Biochemist: What are the two sequences?

Structural biologist: The target is a cupin type-1 domain-containing protein from Chaetothyriales fungi: MSHLNRPADPFDAKAMLNLGPCSLLPPHIHPRATNYVVAISGTTMTYTIAENGTRTVSETLRSGQMTIFPHPSVHAMMNIGCANAQLISALKSDDTGTTDLANAFFGLPQNISGTVIGGGLSVAGIDGRVAPVRTASTWGPEECISACVKKGKMIKRDF

The starting design is a 64-residue minibinder: EITIEEILRLLASLPPKNDDGDTDDLYEFFFEIAEFADKKRDEGRDPRNYKFDLAEIIEEMRAQ

Predicted starting complex, target first:
Amino acid sequence: MSHLNRPADPFDAKAMLNLGPCSLLPPHIHPRATNYVVAISGTTMTYTIAENGTRTVSETLRSGQMTIFPHPSVHAMMNIGCANAQLISALKSDDTGTTDLANAFFGLPQNISGTVIGGGLSVAGIDGRVAPVRTASTWGPEECISACVKKGKMIKRDF
Amino acid sequence: EITIEEILRLLASLPPKNDDGDTDDLYEFFFEIAEFADKKRDEGRDPRNYKFDLAEIIEEMRAQ
């Protein structure tokens, strides 16, 4: 089982993010470094979850705006615009670490992951549908893609 | 006086890895701005908790 991920070119350095239209940087943690992010261009939505009992913090970044992902927060980012977005991600450590949440959870034995999700739902084969670790980005929600297609700013590709 | 647009352009042009020292100074300047903003977030008193405008943060730092 494979996923096609064609929303954007992957970023090529830990300090640089290039997100195509409607592309999603999946939820992840940096165990050993706080992640500081500033938007250079485009419109990027961010999500931060610090721990159980905290609200999900959501911010929308435009050029010159920054946010902070405190370690070890769960965070994700999505370009919600129809143009490329560029951001700088800065982590003050030479050994930051990365844990991709979906890969970690669905990498557990099926009987464990399946029990957590609840009865009647199968987790068989989900690990093969999750993009490999260190995948830079994936397509975001269909409503973003559809909106950009309707505006004539994007060509939808069937998967 | 250097503008925010020029700072952003320079940051976007930095190489991602170690280099001769000049690029490190601008990268370290961004870290100083970011750590000042992080201190404000940790205090929990700014209604922009997790979102900061670089121009406003730099101005606040200069007022110290």
């Amino acid at each position: 089982m494979s996923h096609l991920n064609r929303p954007a070119d992957p970023f090529d350095a830990k300090a640089m993010l290039n997100l195509g239209p409607c592309s999603l940087l999946p939820p992840h943690i940096h165990p050993r470094a706080t992640n500081y992010v500033v938007a250079i261009s485009g419109t990027t939505m961010t999500y931060t979850i610090a721990e159980n009992g905290t609200r999900t913090v959501s911010e929308t970044l435009r050029s010159g705006q920054m946010t902070i992902f405190p370690h070890p927060s769960v965070h994700a980012m999505m370009n919600i615009g129809c143009a490329n977005a560029q951001l700088i991600s800065a982590l003050k450590s030479d050994d930051t670490g990365t844990t991709d949440l979906a890969n970690a959870f669905f990498g557990l034995p099926q009987n464990i992951s399946g029990t957590v999700i609840g009865g009647g739902l199968s987790v068989a084969g989900i690990d093969g549908r999750v993009a490999p670790v260190r995948t830079a980005s994936t397509w975001g929600p269909e409503e973003c893609i559809s909106a950009c297609v309707k505006k004539g700013k994007m060509i939808k590709r069937d998967f | 006086e250097i503008t925010i647009e020029e700072i952003l352009r320079l940051l976007a042009s930095l190489p991602p890895k170690n280099d001769d020292g000049d690029t490190d100074d601008l990268y370290e300047f961004f870290f100083e701005i970011a750590e000042f903003a992080d201190k404000k977030r940790d205090e929990g008193r700014d209604p922009r908790n997790y979102k900061f405008d670089l121009a406003e943060i730099i101005e606040e730092m200069r007022a110290q």

Every structure and outcome here is inferred from computer predictions, not measured.

Biochemist: Where does the binder sit?

Structural biologist: Mostly against the target's strands. The binder's second helix lies across target Y36, V38, I68 and A90. A loop and short strand follow, meeting target residues from V57 to P70, while the first and third helices touch near target G64.

Biochemist: Could F30Y with E35I give the binder a tighter hold?

Structural biologist: No, the predicted hold stays similar. Both sit in the second helix. The tyrosine keeps the phenylalanine's packing on target Y36, V38 and A90 and adds hydrogen bonds to the backbone of the first two. The isoleucine only grazes target Y36, where the glutamate packed. The starting design remains the current lead.

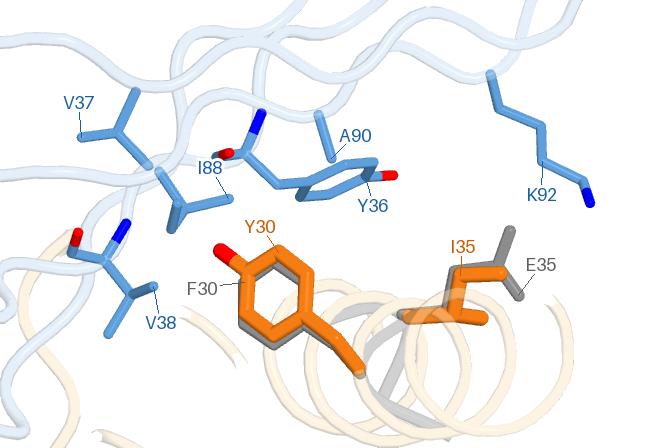
F30Y and E35I near target Y36, V38 and A90, with old side chains gray, new ones orange and target residues blue. Here and below, any dashes link polar atoms that lie close in one sampled model; the description keeps to bonds found in a majority of the models.

Biochemist: Were the binder to carry F31M and Y50S, how would it fare?

Structural biologist: Likely on par with the current lead, which stays. Methionine at helix position 31 keeps target Y36 and K92 but loses A90 and L91. In the loop, serine gives up the tyrosine's packing on target T48, V57, E59 and P70 but hydrogen-bonds to E59, which may compensate.

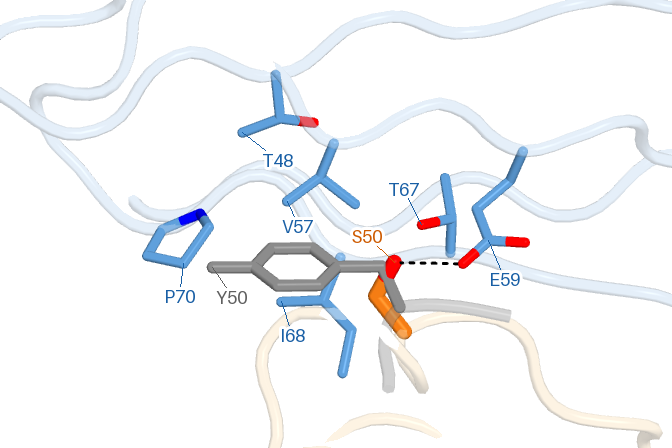
Y50S beside target T48, V57, E59 and P70.

Biochemist: Is F30L with D38S likely to strengthen binding?

Structural biologist: No, it probably weakens it. Leucine barely reaches the hydrophobic patch the ring covered. Further along the helix, serine loses the aspartate's hydrogen bond to target Y36 and most of its packing. Either smaller side chain could be responsible.

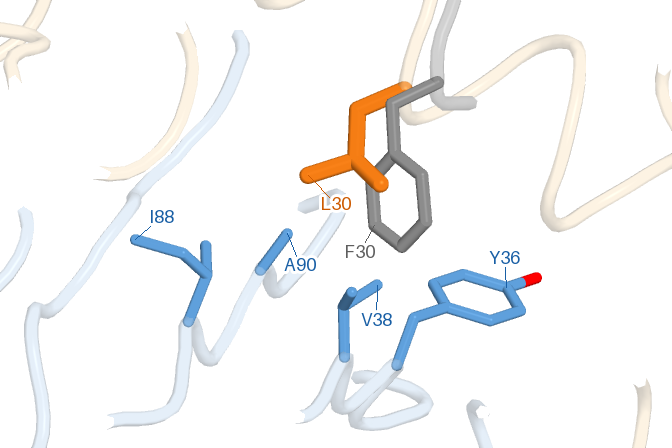
F30L beside target Y36, V38, I88 and A90.

Biochemist: With A34E, Y50E and L54E, would the binder hold on more firmly?

Structural biologist: No, far less firmly in the prediction, which finds no reliable binding arrangement. Binder A34 sat against target Y36, Y50 against target E59, and L54, in the third helix, against target V38 and M66. Three new negative charges plausibly suit these hydrophobic or acidic surroundings poorly.

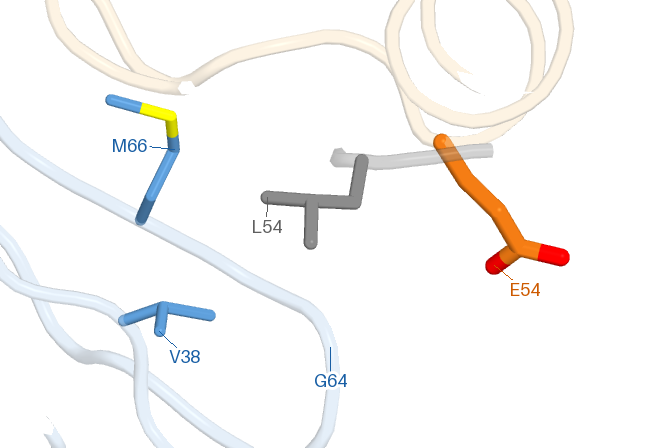
L54E near target V38, G64 and M66, with the variant superimposed on the earlier design's pose.

Biochemist: Do Y27F and D38E improve binding?

Structural biologist: No, the pair is predicted to be roughly neutral, so the lead is unchanged. Glutamate preserves the hydrogen bond to target Y36 and the packing on Y36 and I68. Earlier in that helix, phenylalanine loses the tyrosine's contacts with target A15 and A90 and just brushes I88, apparently at little cost.

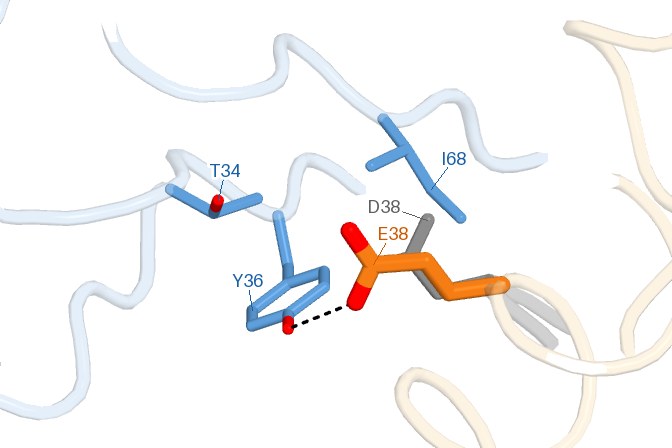
D38E beside target T34, Y36 and I68.

Biochemist: Is binding gained or reduced with L11M, N49Y and D53F?

Structural biologist: Sharply reduced, by prediction, with no trustworthy pose. Binder L11 in the first helix only skimmed target I88, D53 in the strand skimmed target G64 and Q65, and N49 in the loop had no lasting contact. Such light contacts don't explain the result.

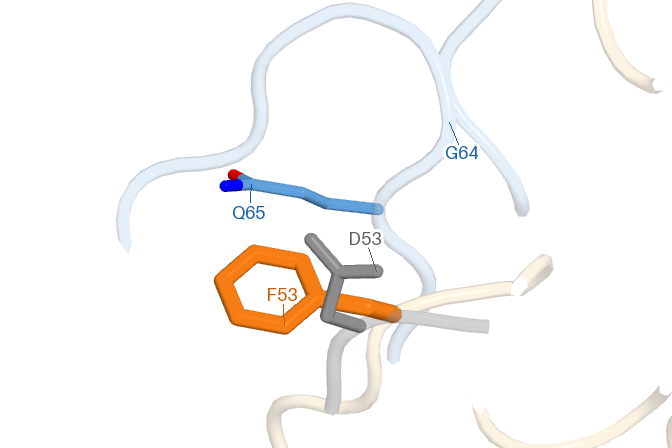
D53F beside target G64 and Q65.

Biochemist: Could R41K and L54E tighten the hold?

Structural biologist: No, the predicted hold is far looser, and the binder cannot be placed with confidence. Its R41, in the second helix, packed on target I68 and P70. Both variants carrying L54E fare very poorly, suggesting that a charge against target V38 and M66 is costly, though neither isolates it.

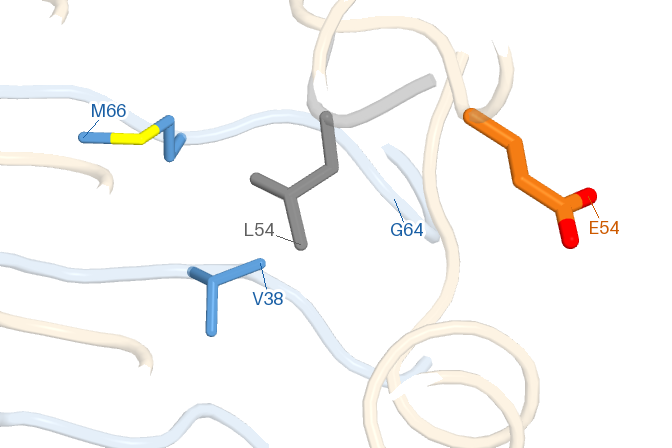
L54E beside target V38, G64 and M66, with the variant overlaid on the earlier design's pose.

Biochemist: How would a binder carrying A12Y, D38Y and F52Y fare?

Structural biologist: Likely worse than the current lead. In the first helix, tyrosine 12 turns glancing contacts into packing on target I40 and Q86, with a hydrogen bond to Q86. Tyrosine 52, in the strand, keeps the phenylalanine's contacts with target M66 and I68. Tyrosine 38 packs on target I68 and P70 but loses Y36, and binder A37, R41 and Y50 each lose a contact. Bulk at 38 may be the trouble.

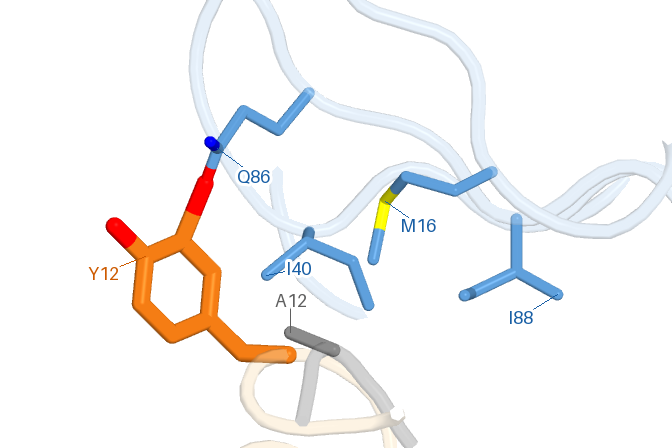
A12Y among target M16, I40, Q86 and I88.

Biochemist: Are E35N and F52A likely to strengthen binding?

Structural biologist: No, they probably weaken it. Asparagine trades packing on target Y36 for hydrogen bonds to Y36 and K92. Alanine retains the backbone hydrogen bond with target M66 but cannot cover M66 and I68, and binder L54 loses target V38. The missing ring seems the likelier cause.

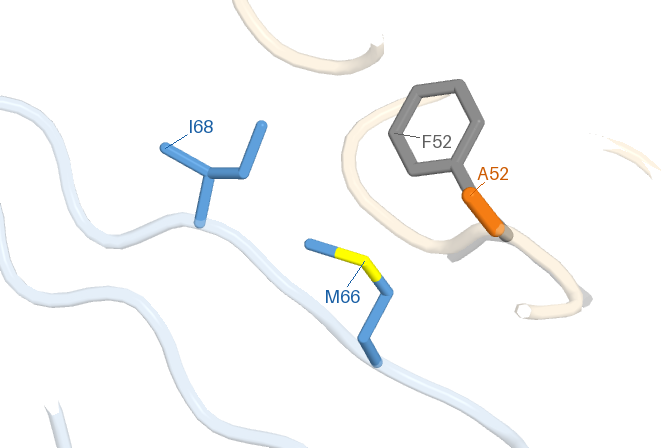
F52A beside target M66 and I68.

Biochemist: Would Y50Q with F52S make the binder hold more firmly?

Structural biologist: No, less firmly, as modelled. Glutamine keeps only target V57 from the tyrosine's packing, though it hydrogen-bonds to T48 and the I68 backbone. Serine, like alanine, keeps just the backbone bond with target M66, again suggesting that position 52 needs a large side chain.

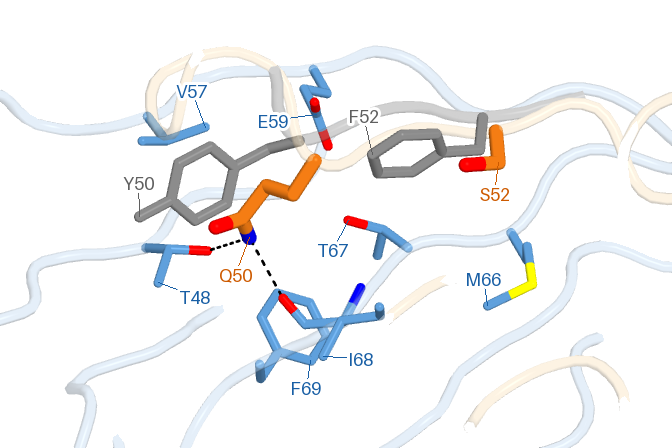
Y50Q and F52S near target T48, V57, M66 and I68.

Biochemist: Do Y27R and R41E improve binding?

Structural biologist: No, they are predicted to make it worse. Neither new side chain keeps a stable contact, so packing on target A15, A90, I68 and P70 goes at these positions. Binder L54 also slips off target V38 and M66.

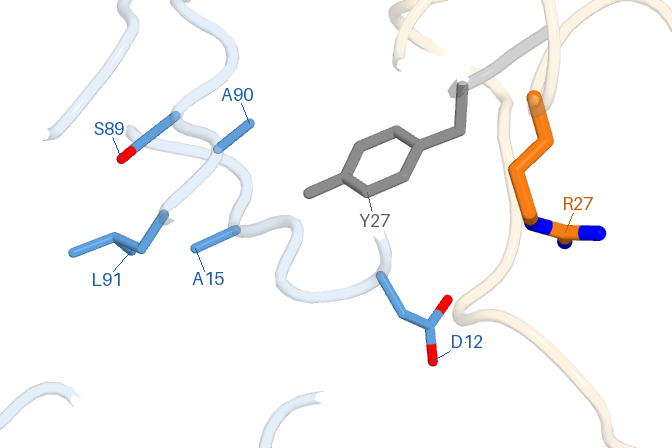
Y27R near target D12, A15 and A90.

Biochemist: Is binding gained or reduced with F31Y, R41A and Y50K?

Structural biologist: Reduced, in the prediction. Tyrosine 31 loses the phenylalanine's packing on target Y36, A90, L91 and K92, perhaps because its hydroxyl fits poorly. Alanine 41 falls short of target I68 and P70. Lysine 50 packs only on target V57, with backbone bonds to E59 and T67. The blame cannot be apportioned.

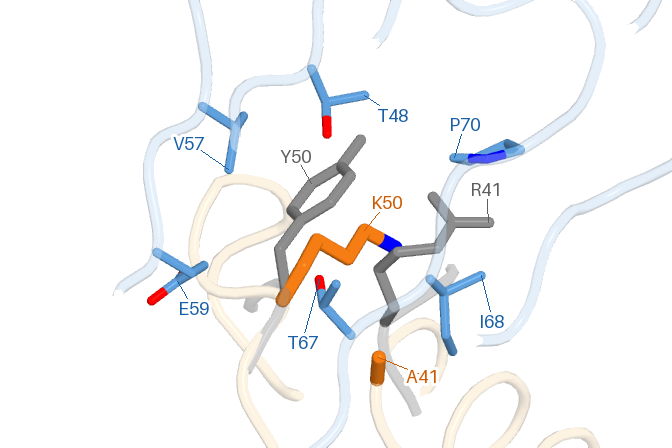
Y50K and R41A near target V57, E59, I68 and P70.

Biochemist: Could Y27Q and E35L give a tighter hold?

Structural biologist: No, a looser one is predicted. Glutamine, like arginine, leaves target A15 and A90 and finds no steady partner, while leucine hardly touches target Y36. Since isoleucine at 35 was tolerated in another pairing, I suspect the polar side chain at 27.

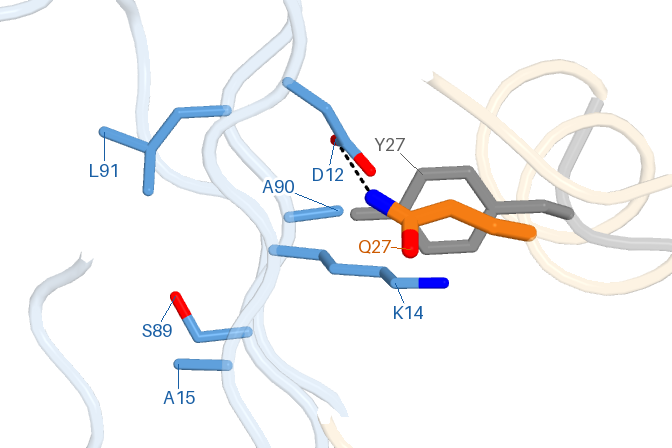
Y27Q near target K14, A15 and A90.

Biochemist: Were the binder to carry R48D and F52Y, how would it fare?

Structural biologist: Likely better, and this variant becomes the current lead. In the loop, arginine barely met target E59, whereas aspartate forms a salt bridge with target R55. Tyrosine 52 keeps the backbone bond with target M66 and packs on I68, though no longer on M66. The charge pairing is a plausible cause, but it isn't isolated.

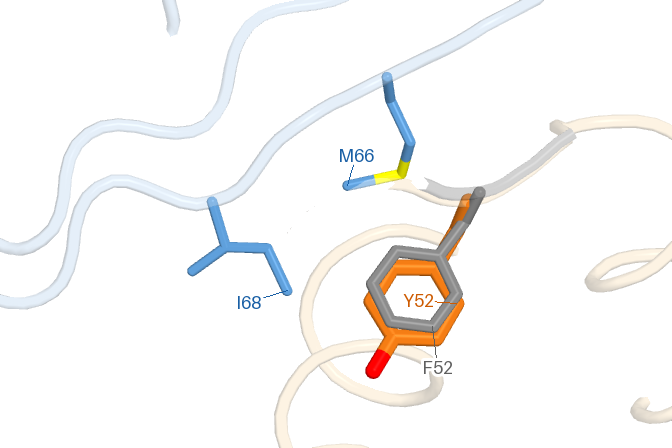
F52Y beside target M66 and I68.

Biochemist: On that lead, are E28L, D48N and Y52M likely to strengthen binding?

Structural biologist: No, they probably weaken it, so none is kept. Helix position 28 has no steady contact in this lead or the variant. Asparagine still packs on target R55 but, being neutral, loses the salt bridge. Methionine packs on both target M66 and I68, so the lost charge looks the likelier cause.

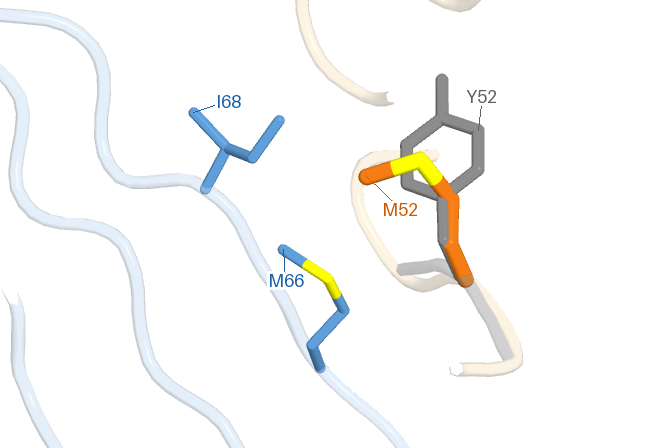
Y52M beside target M66 and I68.

Biochemist: With L14A, P16N and Y27L, would the binder hold on more firmly?

Structural biologist: Yes, more firmly in the model, making this the current lead. In the loop after the first helix, leucine 14 barely met target M16, while alanine's backbone hydrogen-bonds to target K14. Asparagine 16 keeps the proline's packing on target K14, adds A13, and bonds to the K14 backbone, which proline's side chain cannot do. Leucine 27 keeps target K14 but loses I88. Binder L11 also engages target K14, so this cluster may explain the gain.

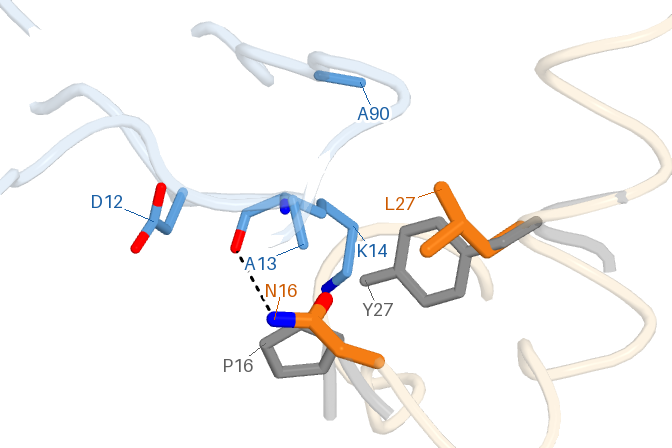
P16N and Y27L near target A13, K14 and A90, with the old binder superimposed on the new pose.

Biochemist: Which design is best overall?

Structural biologist: That one, carrying L14A, P16N, Y27L, R48D and F52Y. Its interface is confidently modelled, and its predicted binding is far better than the starting design's: EITIEEILRLLASAPNKNDDGDTDDLLEFFFEIAEFADKKRDEGRDPDNYKYDLAEIIEEMRAQ

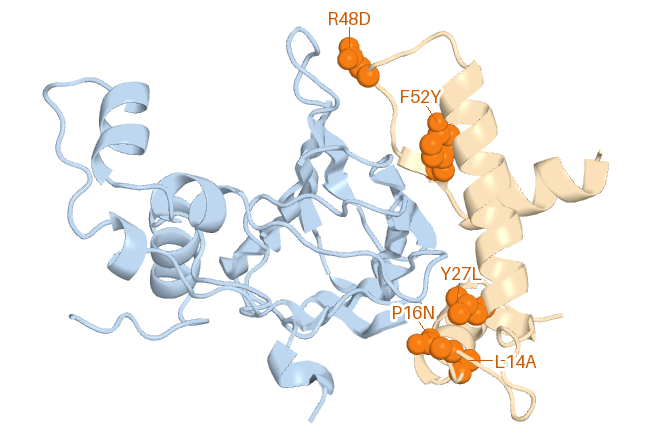
The final complex, target pale blue and binder pale orange, with side chains that differ from the start as orange spheres.

Biochemist: So what does this target want from a binder?

Structural biologist: The predictions favor a hydrophobic center with polar partners around it, though every replacement came in combination. On the binder, that means an aromatic ring at 30 and phenylalanine or methionine at 31, against target Y36; an aromatic at 52 over target I68, its backbone paired with M66; and leucine at 54 on target V38 and M66.

Around these, they favor an acid at 38 for target Y36, arginine at 41 along target I68 and P70, aspartate at 48 for target R55, and hydrogen bonds from the loop around 14 and 16 to target K14. Position 50 packs broadly as tyrosine, though serine seems tolerated, and 27 suits leucine or an aromatic.

They disfavor a charge at 54, small side chains at 52, arginine or glutamine at 27, and losing the acids at 38 and 48. Even lightly touching positions deserve care, as L11M, N49Y and D53F together show.